Target: bacterial plasmid maintenance system killer protein.

Target sequence: MTEECVVRFEFKKKKIEALYTEEKNAHKYPDVVVDNFFDIMSVIDAAENEQELYPLKGLRFEKLSGRRGKEGQSSLRLNNQWRLIVVIKKDAQGKYILIIDIEDYH

Starting nanobody, numbered sequentially along its chain: QVQLQESGGGLVQPGGSLRLSCAASGFGSLKGNMSWVRQAPGEGREWVSSIIVSFDATYYADSVKGRFTIARDNVKNTLYLLMDSLKSDDTAVYYCARMPNRRTVKSWGQGTQVTVSS

This is the structural model for those sequences.
């Protein structure tokens, strides 16, 4: 009765969830950022666990510094300026990825 | 929109090999999450393999790891599935798809039948 585990993910903000599920709000971001967001989400959706993300070049999965890092926030690279912010969370079923926001990192 | 056309299916003996092709046309080159999905008679769709083009990252279902290889040719705008060591359980219609996630299909082709008979 054991099914193969895939990493779970959830969205903190409805704006980002709607971008993923309905392609709404895409106009609020540069086209390349939206394209890369969907590529990153495809990687997350295909992964068995978050450890599969670290070796992917270009993704630059990194814990944030300071208070945000102490709170568990990490970033995934959308391009030179933009990041996808996530938190690795844990519950009784194991680890999952909480998608926080798309942020402009000037 | 991307139009996808699969080919390369056929009847093959167990242990045999096939190469499936998926020609992409219309909207640009191959992009995003390109996937192979199969459907056996009386069963739901089963994800087989994906390539995330921007990361050149490949993924396989456990049932096909080590036997199937996903590849692409950006010049010909063609996605491939190289299938080795075929088994009767691999009998299905194989579809090429653009899938932003496993639950959502943006587009897919008409499918190509693979039959592995003993």
């Amino acid at each position: 009765m054991t099914e193969e585990c895939v990493v779970r993910f959830e969205f903190k903000k409805k704006k980002i969830e709607a971008l993923y599920t309905e392609e709404k709000n895409a106009h609020k971001y540069p086209d390349v950022v939206v394209d890369n967001f969907f590529d990153i989400m495809s990687v997350i959706d295909a992964a068995e666990n978050e450890q599969e993300l670290y070796p992917l070049k270009g993704l630059r999965f990194e814990k944030l510094s300071g208070r945000r890092g102490k709170e568990g926030q990490s970033s995934l690279r959308l391009n030179n300026q933009w990041r996808l912010i996530v938190v690795i969370k844990k519950d009784a079923q194991g680890k999952y990825i909480l998608i926080i926001d798309i942020e402009d990192y000037h | 929109q991307v139009q996808l056309q699969e080919s390369g299916g056929g009847l093959v003996q167990p242990g045999g090999s096939l190469r499936l092709s998926c020609a992409a046309s219309g909207f640009g080159s191959l992009k995003g999450n390109m996937s192979w999905v199969r459907q056996a008679p009386g069963e739901g769709r089963e994800w087989v393999s994906s390539i995330i083009v921007s990361f050149d990252a490949t993924y396989y279902a456990d049932s096909v790891k080590g036997r199937f290889t996903i590849a692409r040719d950006n010049v010909k705008n063609t996605l491939y599935l190289l299938m080795d060591s075929l088994k009767s359980d691999d009998t299905a219609v194989y579809y090429c798809a653009r899938m932003p996630n496993r639950r959502t299909v943006k587009s897919w082709g008409q499918g190509t039948q693979v039959t592995v008979s003993s």

All structures and outcomes here were computed rather than measured, and real binding may differ.

## Variant 1: CDR2

Phe55→Arg + Ala57→Tyr in the nanobody was predicted to be damaging. The pair exchanged an aromatic ring for a positive charge and added bulk two residues along. Neither the start nor the variant could be placed reliably on the target, so no contact explained the result, and the start remained the current lead.

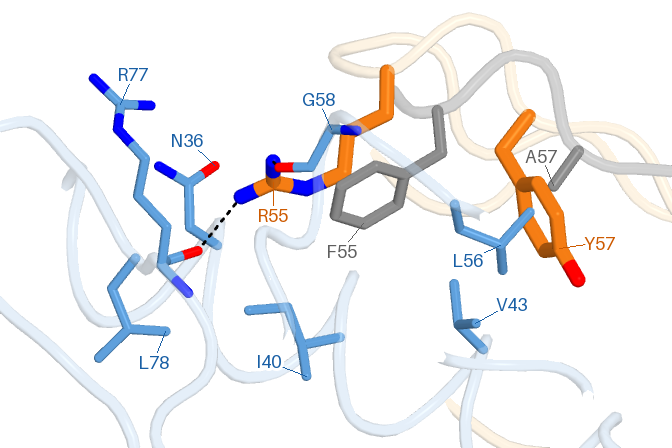
Phe55→Arg + Ala57→Tyr near target Ile40, Val43 and Leu56, with old side chains gray, new ones orange and target residues blue. The close-ups each come from a single predicted structure, whose polar contacts are dashed; the text goes by what most predictions agree on, which may be fewer bonds.

## Variant 2: CDR2

Ile52→Leu + Ser54→Thr was also expected to be damaging. Both mutations were conservative, one moving a branch point and the other adding a methyl group. The binding geometry stayed uncertain, and their effects could not be separated.

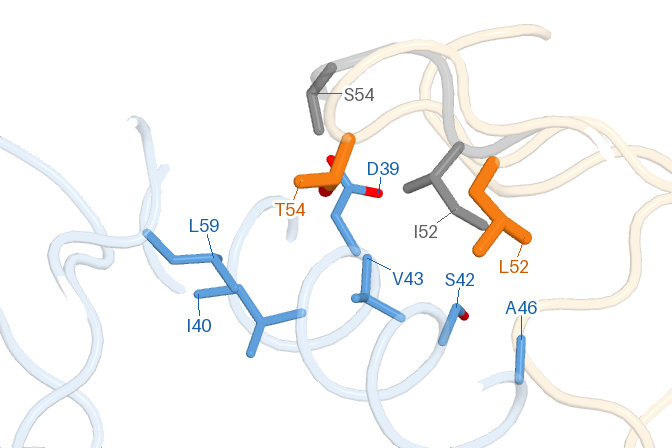
Ile52→Leu + Ser54→Thr beside target Asp39, Ser42 and Val43.

## Variant 3: CDR3

The prediction for Asn101→Tyr + Arg102→Gly + Lys106→Leu was damaging. The loop lost two positive charges and gained a ring and a flexible glycine, but still had no dependable contacts to interpret.

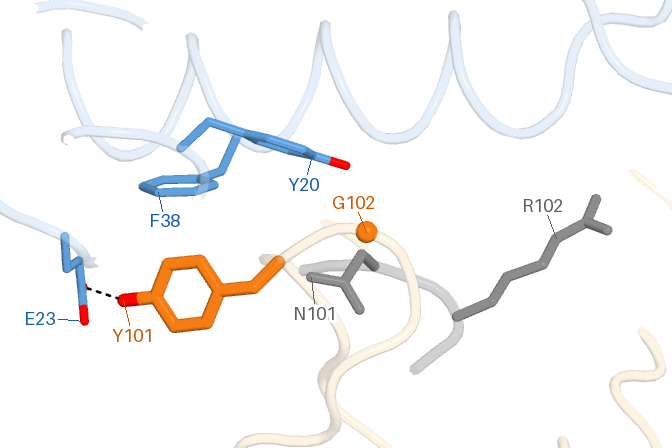
Asn101→Tyr + Arg102→Gly near target Tyr20, Glu23 and Phe38, with the old binder overlaid on the new pose.

## Variant 4: CDR2 and CDR3

Ile52→Tyr + Pro100→Leu + Lys106→Glu was computed to be damaging. It enlarged one side chain, removed a proline and reversed a charge, without settling the nanobody into a clear position.

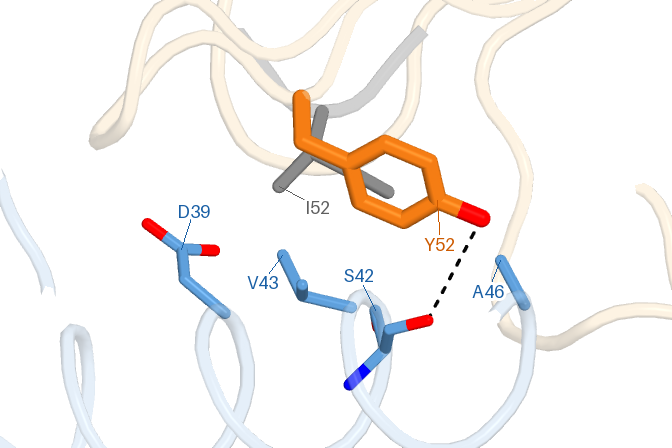
Ile52→Tyr beside target Asp39, Ser42, Val43 and Ala46.

## Variant 5: CDR2 and CDR3

Relative to the start, Phe55→Val + Asn101→Tyr was predicted to be damaging. One loop lost an aromatic ring and the other gained one. With neither design convincingly docked, the cause stayed unclear.

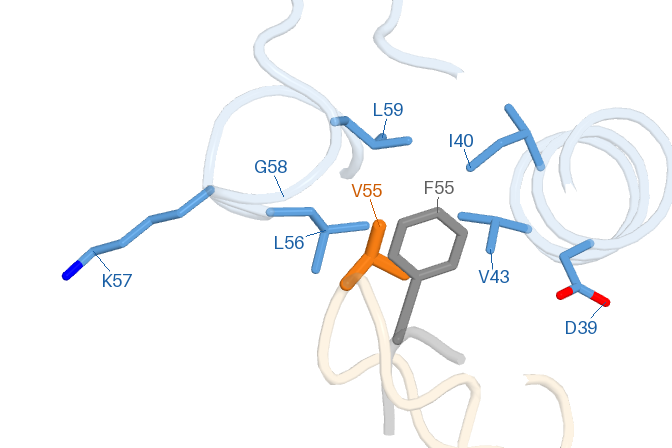
Phe55→Val near target Ile40, Val43 and Leu59.

## Variant 6: CDR1

Asn33→Gly alone was modelled as damaging. Removing the amide side chain could have cost hydrogen bonding or loosened the loop, but the placement was too uncertain to tell. The start was still the current lead.

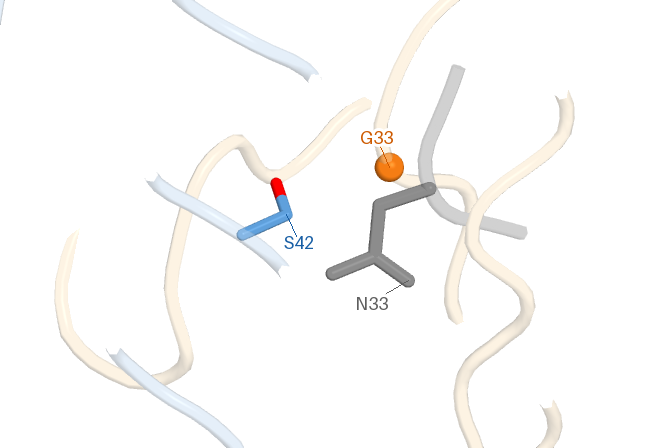
Asn33→Gly beside target Ser42.

## Variant 7: CDR3

Pro100→Arg + Arg102→Lys was predicted to be highly advantageous and became the current lead. The nanobody now adopted a well-defined pose. Its Arg100 formed salt bridges with target Glu23 and Asp35 and lay against target Phe38, while its Lys102 paired with target Asp45.

Arginine plausibly suited this site because its charged tip can engage two carboxylates while its long side chain rests on an aromatic ring. The mutations arrived together, however, so neither could take sole credit.

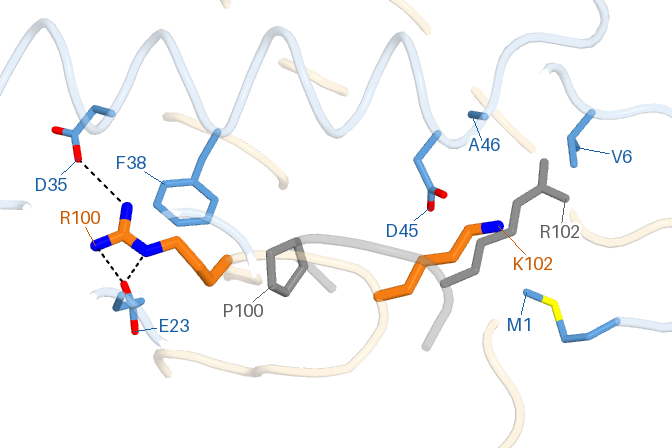
Pro100→Arg + Arg102→Lys with target Glu23, Asp35, Phe38 and Asp45.

## Variant 8: all three loops

Against the new lead, Asn33→Gly + Ile52→Leu + Arg100→Phe was expected to be severely damaging. In the lead, binder Asn33 grazed target Asp39 and Ser42, binder Ile52 rested on both and on target Val43, and binder Arg100 held its two salt bridges. The variant had no reliable pose. Phenylalanine cannot pair with acids, a likely contributor, although the other two mutations may have shared the blame.

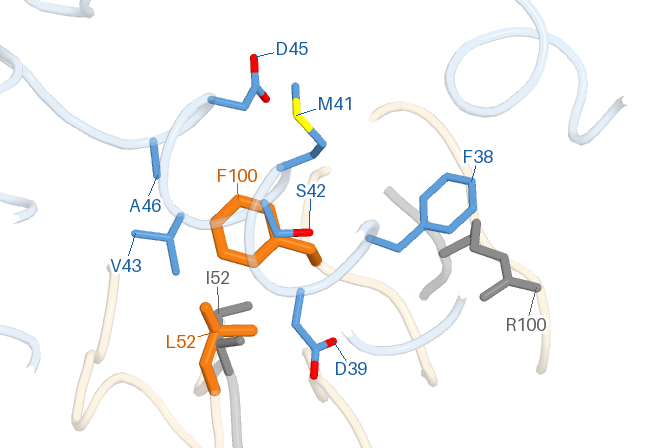
Ile52→Leu + Arg100→Phe near target Phe38, Asp39, Ser42 and Val43, with the variant overlaid on the earlier pose.

## Variant 9: CDR2

Phe55→Pro was computed to be very damaging. The binder's phenyl ring had covered target Asp39, Ile40, Val43, Gly58 and Leu59, and without it the docking became uncertain. Proline probably covered too little of this largely hydrophobic patch, and its constrained backbone may also have distorted the loop.

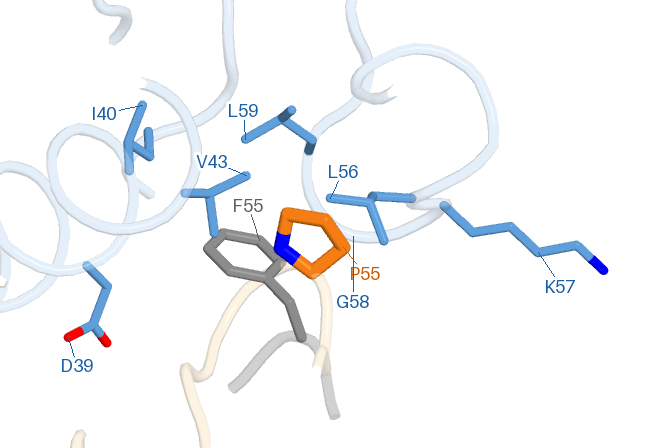
Phe55→Pro near target Ile40, Val43, Gly58 and Leu59, with the variant overlaid on the earlier pose.

## Variant 10: CDR3

The reversion Lys102→Arg was predicted to be damaging. Arginine kept both the packing and the salt bridge that lysine had made with target Asp45, so the local contacts did not explain the difference. Elsewhere, binder Ile52 lost contact with target Ser42, perhaps reflecting a small shift to accommodate the broader side chain.

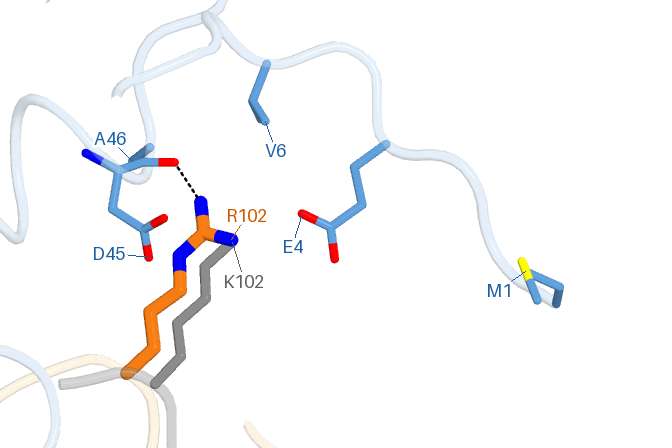
Lys102→Arg near target Glu4, Asp45 and Ala46.

## Variant 11: CDR3

For Lys102→Val, the modelled effect was severely damaging. Valine still touched target Asp45 but could not form the salt bridge, and binder Ile52 again parted from target Ser42. Since arginine had shared that second loss at a smaller cost, the missing positive charge was a likely reason for the extra harm.

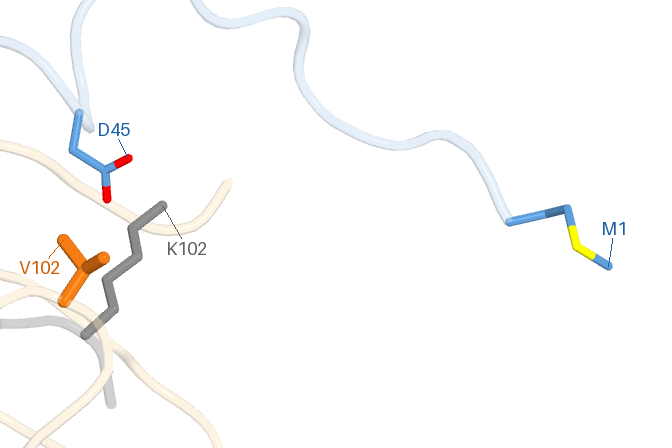
Lys102→Val beside target Met1 and Asp45.

## Variant 12: CDR2

Ile52→Arg was expected to be highly damaging. Isoleucine had fitted against the target helix at Asp39, Ser42 and Val43, whereas the variant could not be positioned with confidence. Despite the nearby acid, this spot seemed to favor a compact nonpolar group over a long, charged one.

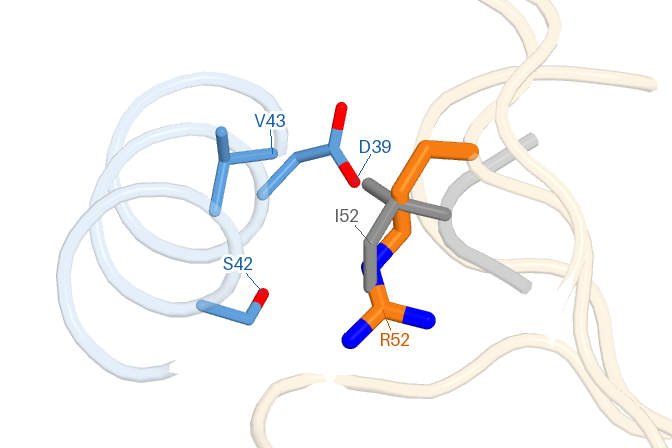
Ile52→Arg with target Asp39, Ser42 and Val43.

## Variant 13: CDR3

Arg103→Asn was predicted to be advantageous and was carried into the current lead. Neither residue made a persistent contact with the target, so the interface offered no direct explanation. An effect on loop shape, or less crowding of positive charge within CDR3, was possible.

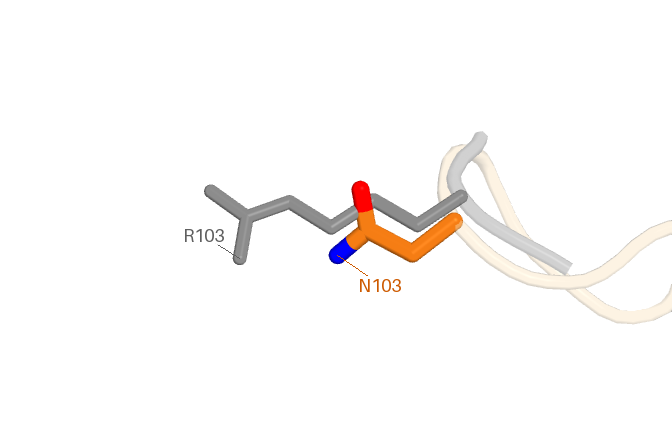
Arg103→Asn, with no target residue close enough to be drawn.

## Variant 14: CDR2 and CDR3

Ser54→Asn + Arg100→Val came out as very damaging in the prediction. At binder position 54, the hydrogen bond moved from target Asp39 to target Asn36. Binder Val100 stayed against target Phe38 but lacked the salt bridges to target Glu23 and Asp35. This suggested that nonpolar contact alone was insufficient at position 100, though the redirected hydrogen bond may also have mattered.

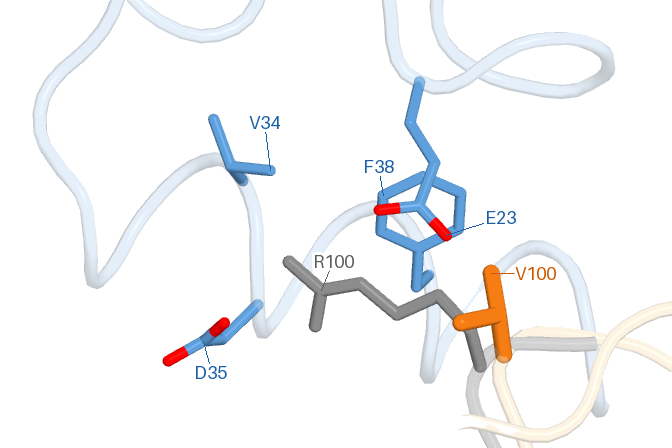
Arg100→Val among target Glu23, Asp35 and Phe38.

## Variant 15: CDR2 and CDR3

Ile52→Val + Ser54→Thr + Thr104→Ile was computed to be advantageous, and all three entered the current lead. Binder Val52 retained target Asp39 and Val43 while giving up Ser42. Binder Thr54 kept the hydrogen bond to target Asp39 and added packing against it. Binder Ile104 reached target Glu22, where threonine had made no lasting contact.

Elsewhere, binder Tyr59 met target Val43 and binder Arg100 gained a backbone hydrogen bond to target Ser42, while binder Phe55 lost target Gly58. The gain may have come from a better overall fit. Thr54 had also appeared in the damaging variant 2, so its own contribution remained open.

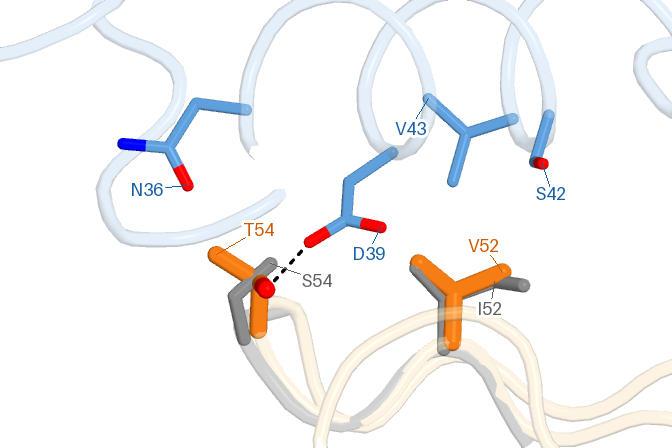
Ile52→Val + Ser54→Thr beside target Asn36, Asp39, Ser42 and Val43.

## Variant 16: all three loops

Asn33→Asp + Tyr59→Asn + Ile104→Tyr was predicted to be severely damaging. Binder Asp33 touched target Ser42 without the hydrogen bond that asparagine made in the current lead. Binder Asn59 kept target Ala46 but lost Val43, and binder Tyr104 left target Glu22 to pack and hydrogen-bond with Glu23.

Binder Lys31 gained a salt bridge to target Asp35, but binder Arg100 lost its packing against target Glu23 and its backbone hydrogen bond to target Ser42. The new polar contacts apparently did not repay the disruption along the helix.

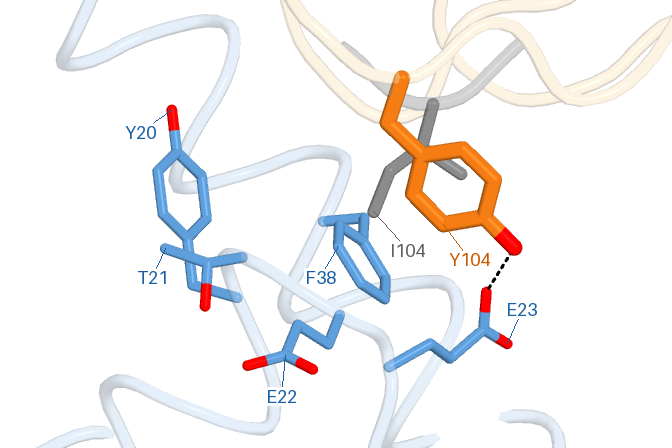
Ile104→Tyr near target Tyr20, Glu22 and Glu23.

## Variant 17: CDR1

A damaging effect was expected from Asn33→Tyr. The ring leaned on target Ser42 in place of the hydrogen bond, and binder Tyr59 lost target Val43. Binder Lys102 regained its salt bridge to target Asp45, which was absent from the current lead, but this did not compensate. Together with the glycine result, this pointed to a preference for a small polar amide at position 33.

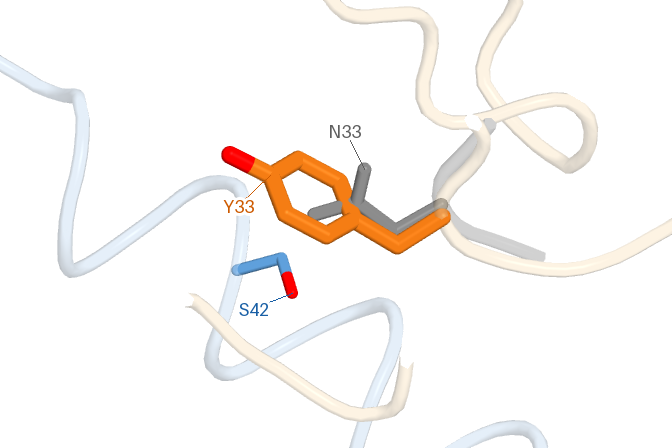
Asn33→Tyr beside target Ser42.

## Variant 18: CDR2

Thr54→Ile + Phe55→Pro was modelled as highly damaging. Lacking a hydroxyl, binder Ile54 lost the hydrogen bond to target Asp39 and touched Asn36 instead. Binder Pro55 reached only target Val43 and Leu56, where phenylalanine had spanned Asp39, Ile40, Val43 and Leu59. Binder Val52 and Tyr59 both lost target Val43, and binder Arg100 lost its backbone bond to target Ser42, suggesting that the disturbance spread across the interface.

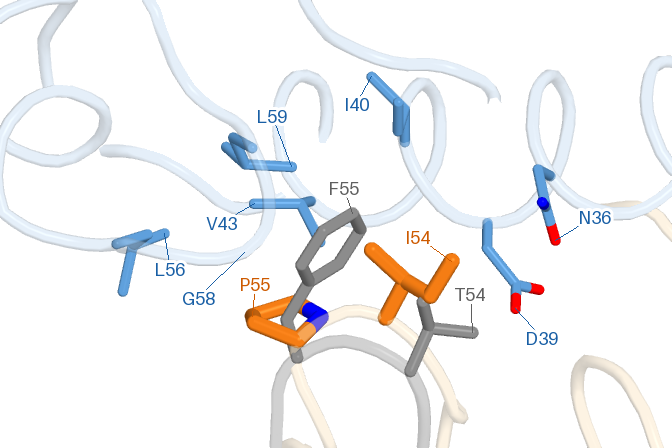
Thr54→Ile + Phe55→Pro near target Asn36, Asp39, Val43 and Leu56.

## The best design and what the target favors

Variant 15 was the best design overall, predicted to be far better than the start and to form a well-defined interface. It carried Ile52→Val + Ser54→Thr + Pro100→Arg + Arg102→Lys + Arg103→Asn + Thr104→Ile.

Final sequence: QVQLQESGGGLVQPGGSLRLSCAASGFGSLKGNMSWVRQAPGEGREWVSSIVVTFDATYYADSVKGRFTIARDNVKNTLYLLMDSLKSDDTAVYYCARMRNKNIVKSWGQGTQVTVSS

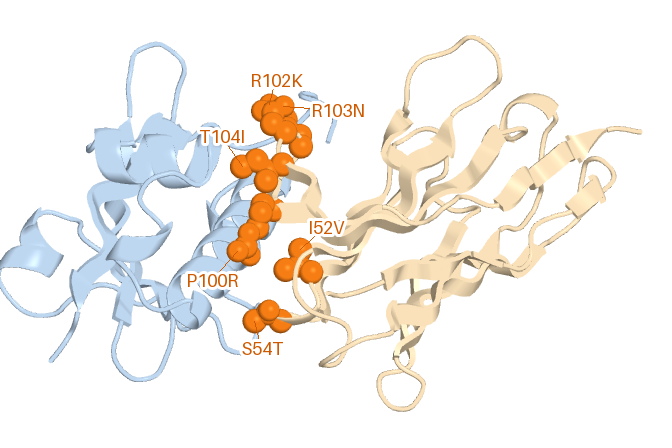
The final complex, with the target pale blue, the binder pale orange and side chains that differ from the start as orange spheres.

Along the target helix from Asp39 to Ala46, the predictions favored hydrophobic cover from the binder: a compact branched residue at 52, phenylalanine at 55 and tyrosine at 59, all meeting target Val43. Small polar side chains completed this face, with an amide at binder position 33 for target Ser42 and a hydroxyl at 54 for target Asp39.

In CDR3, they favored arginine at 100, bridging target Glu23 and Asp35 over Phe38. Around it, binder Asn101 bonded to the backbone of target Tyr20, binder Ile104 rested on target Glu22, and binder Lys106 paired with target Glu23, though none of these three was tested alone. Lysine was preferred at 102, even though its salt bridge did not persist, and asparagine was preferred to arginine at 103.

The predictions disfavored proline at binder position 55, arginine at 52, glycine or tyrosine at 33, valine at 102, and combinations that removed the charge at 100 or the hydroxyl at 54.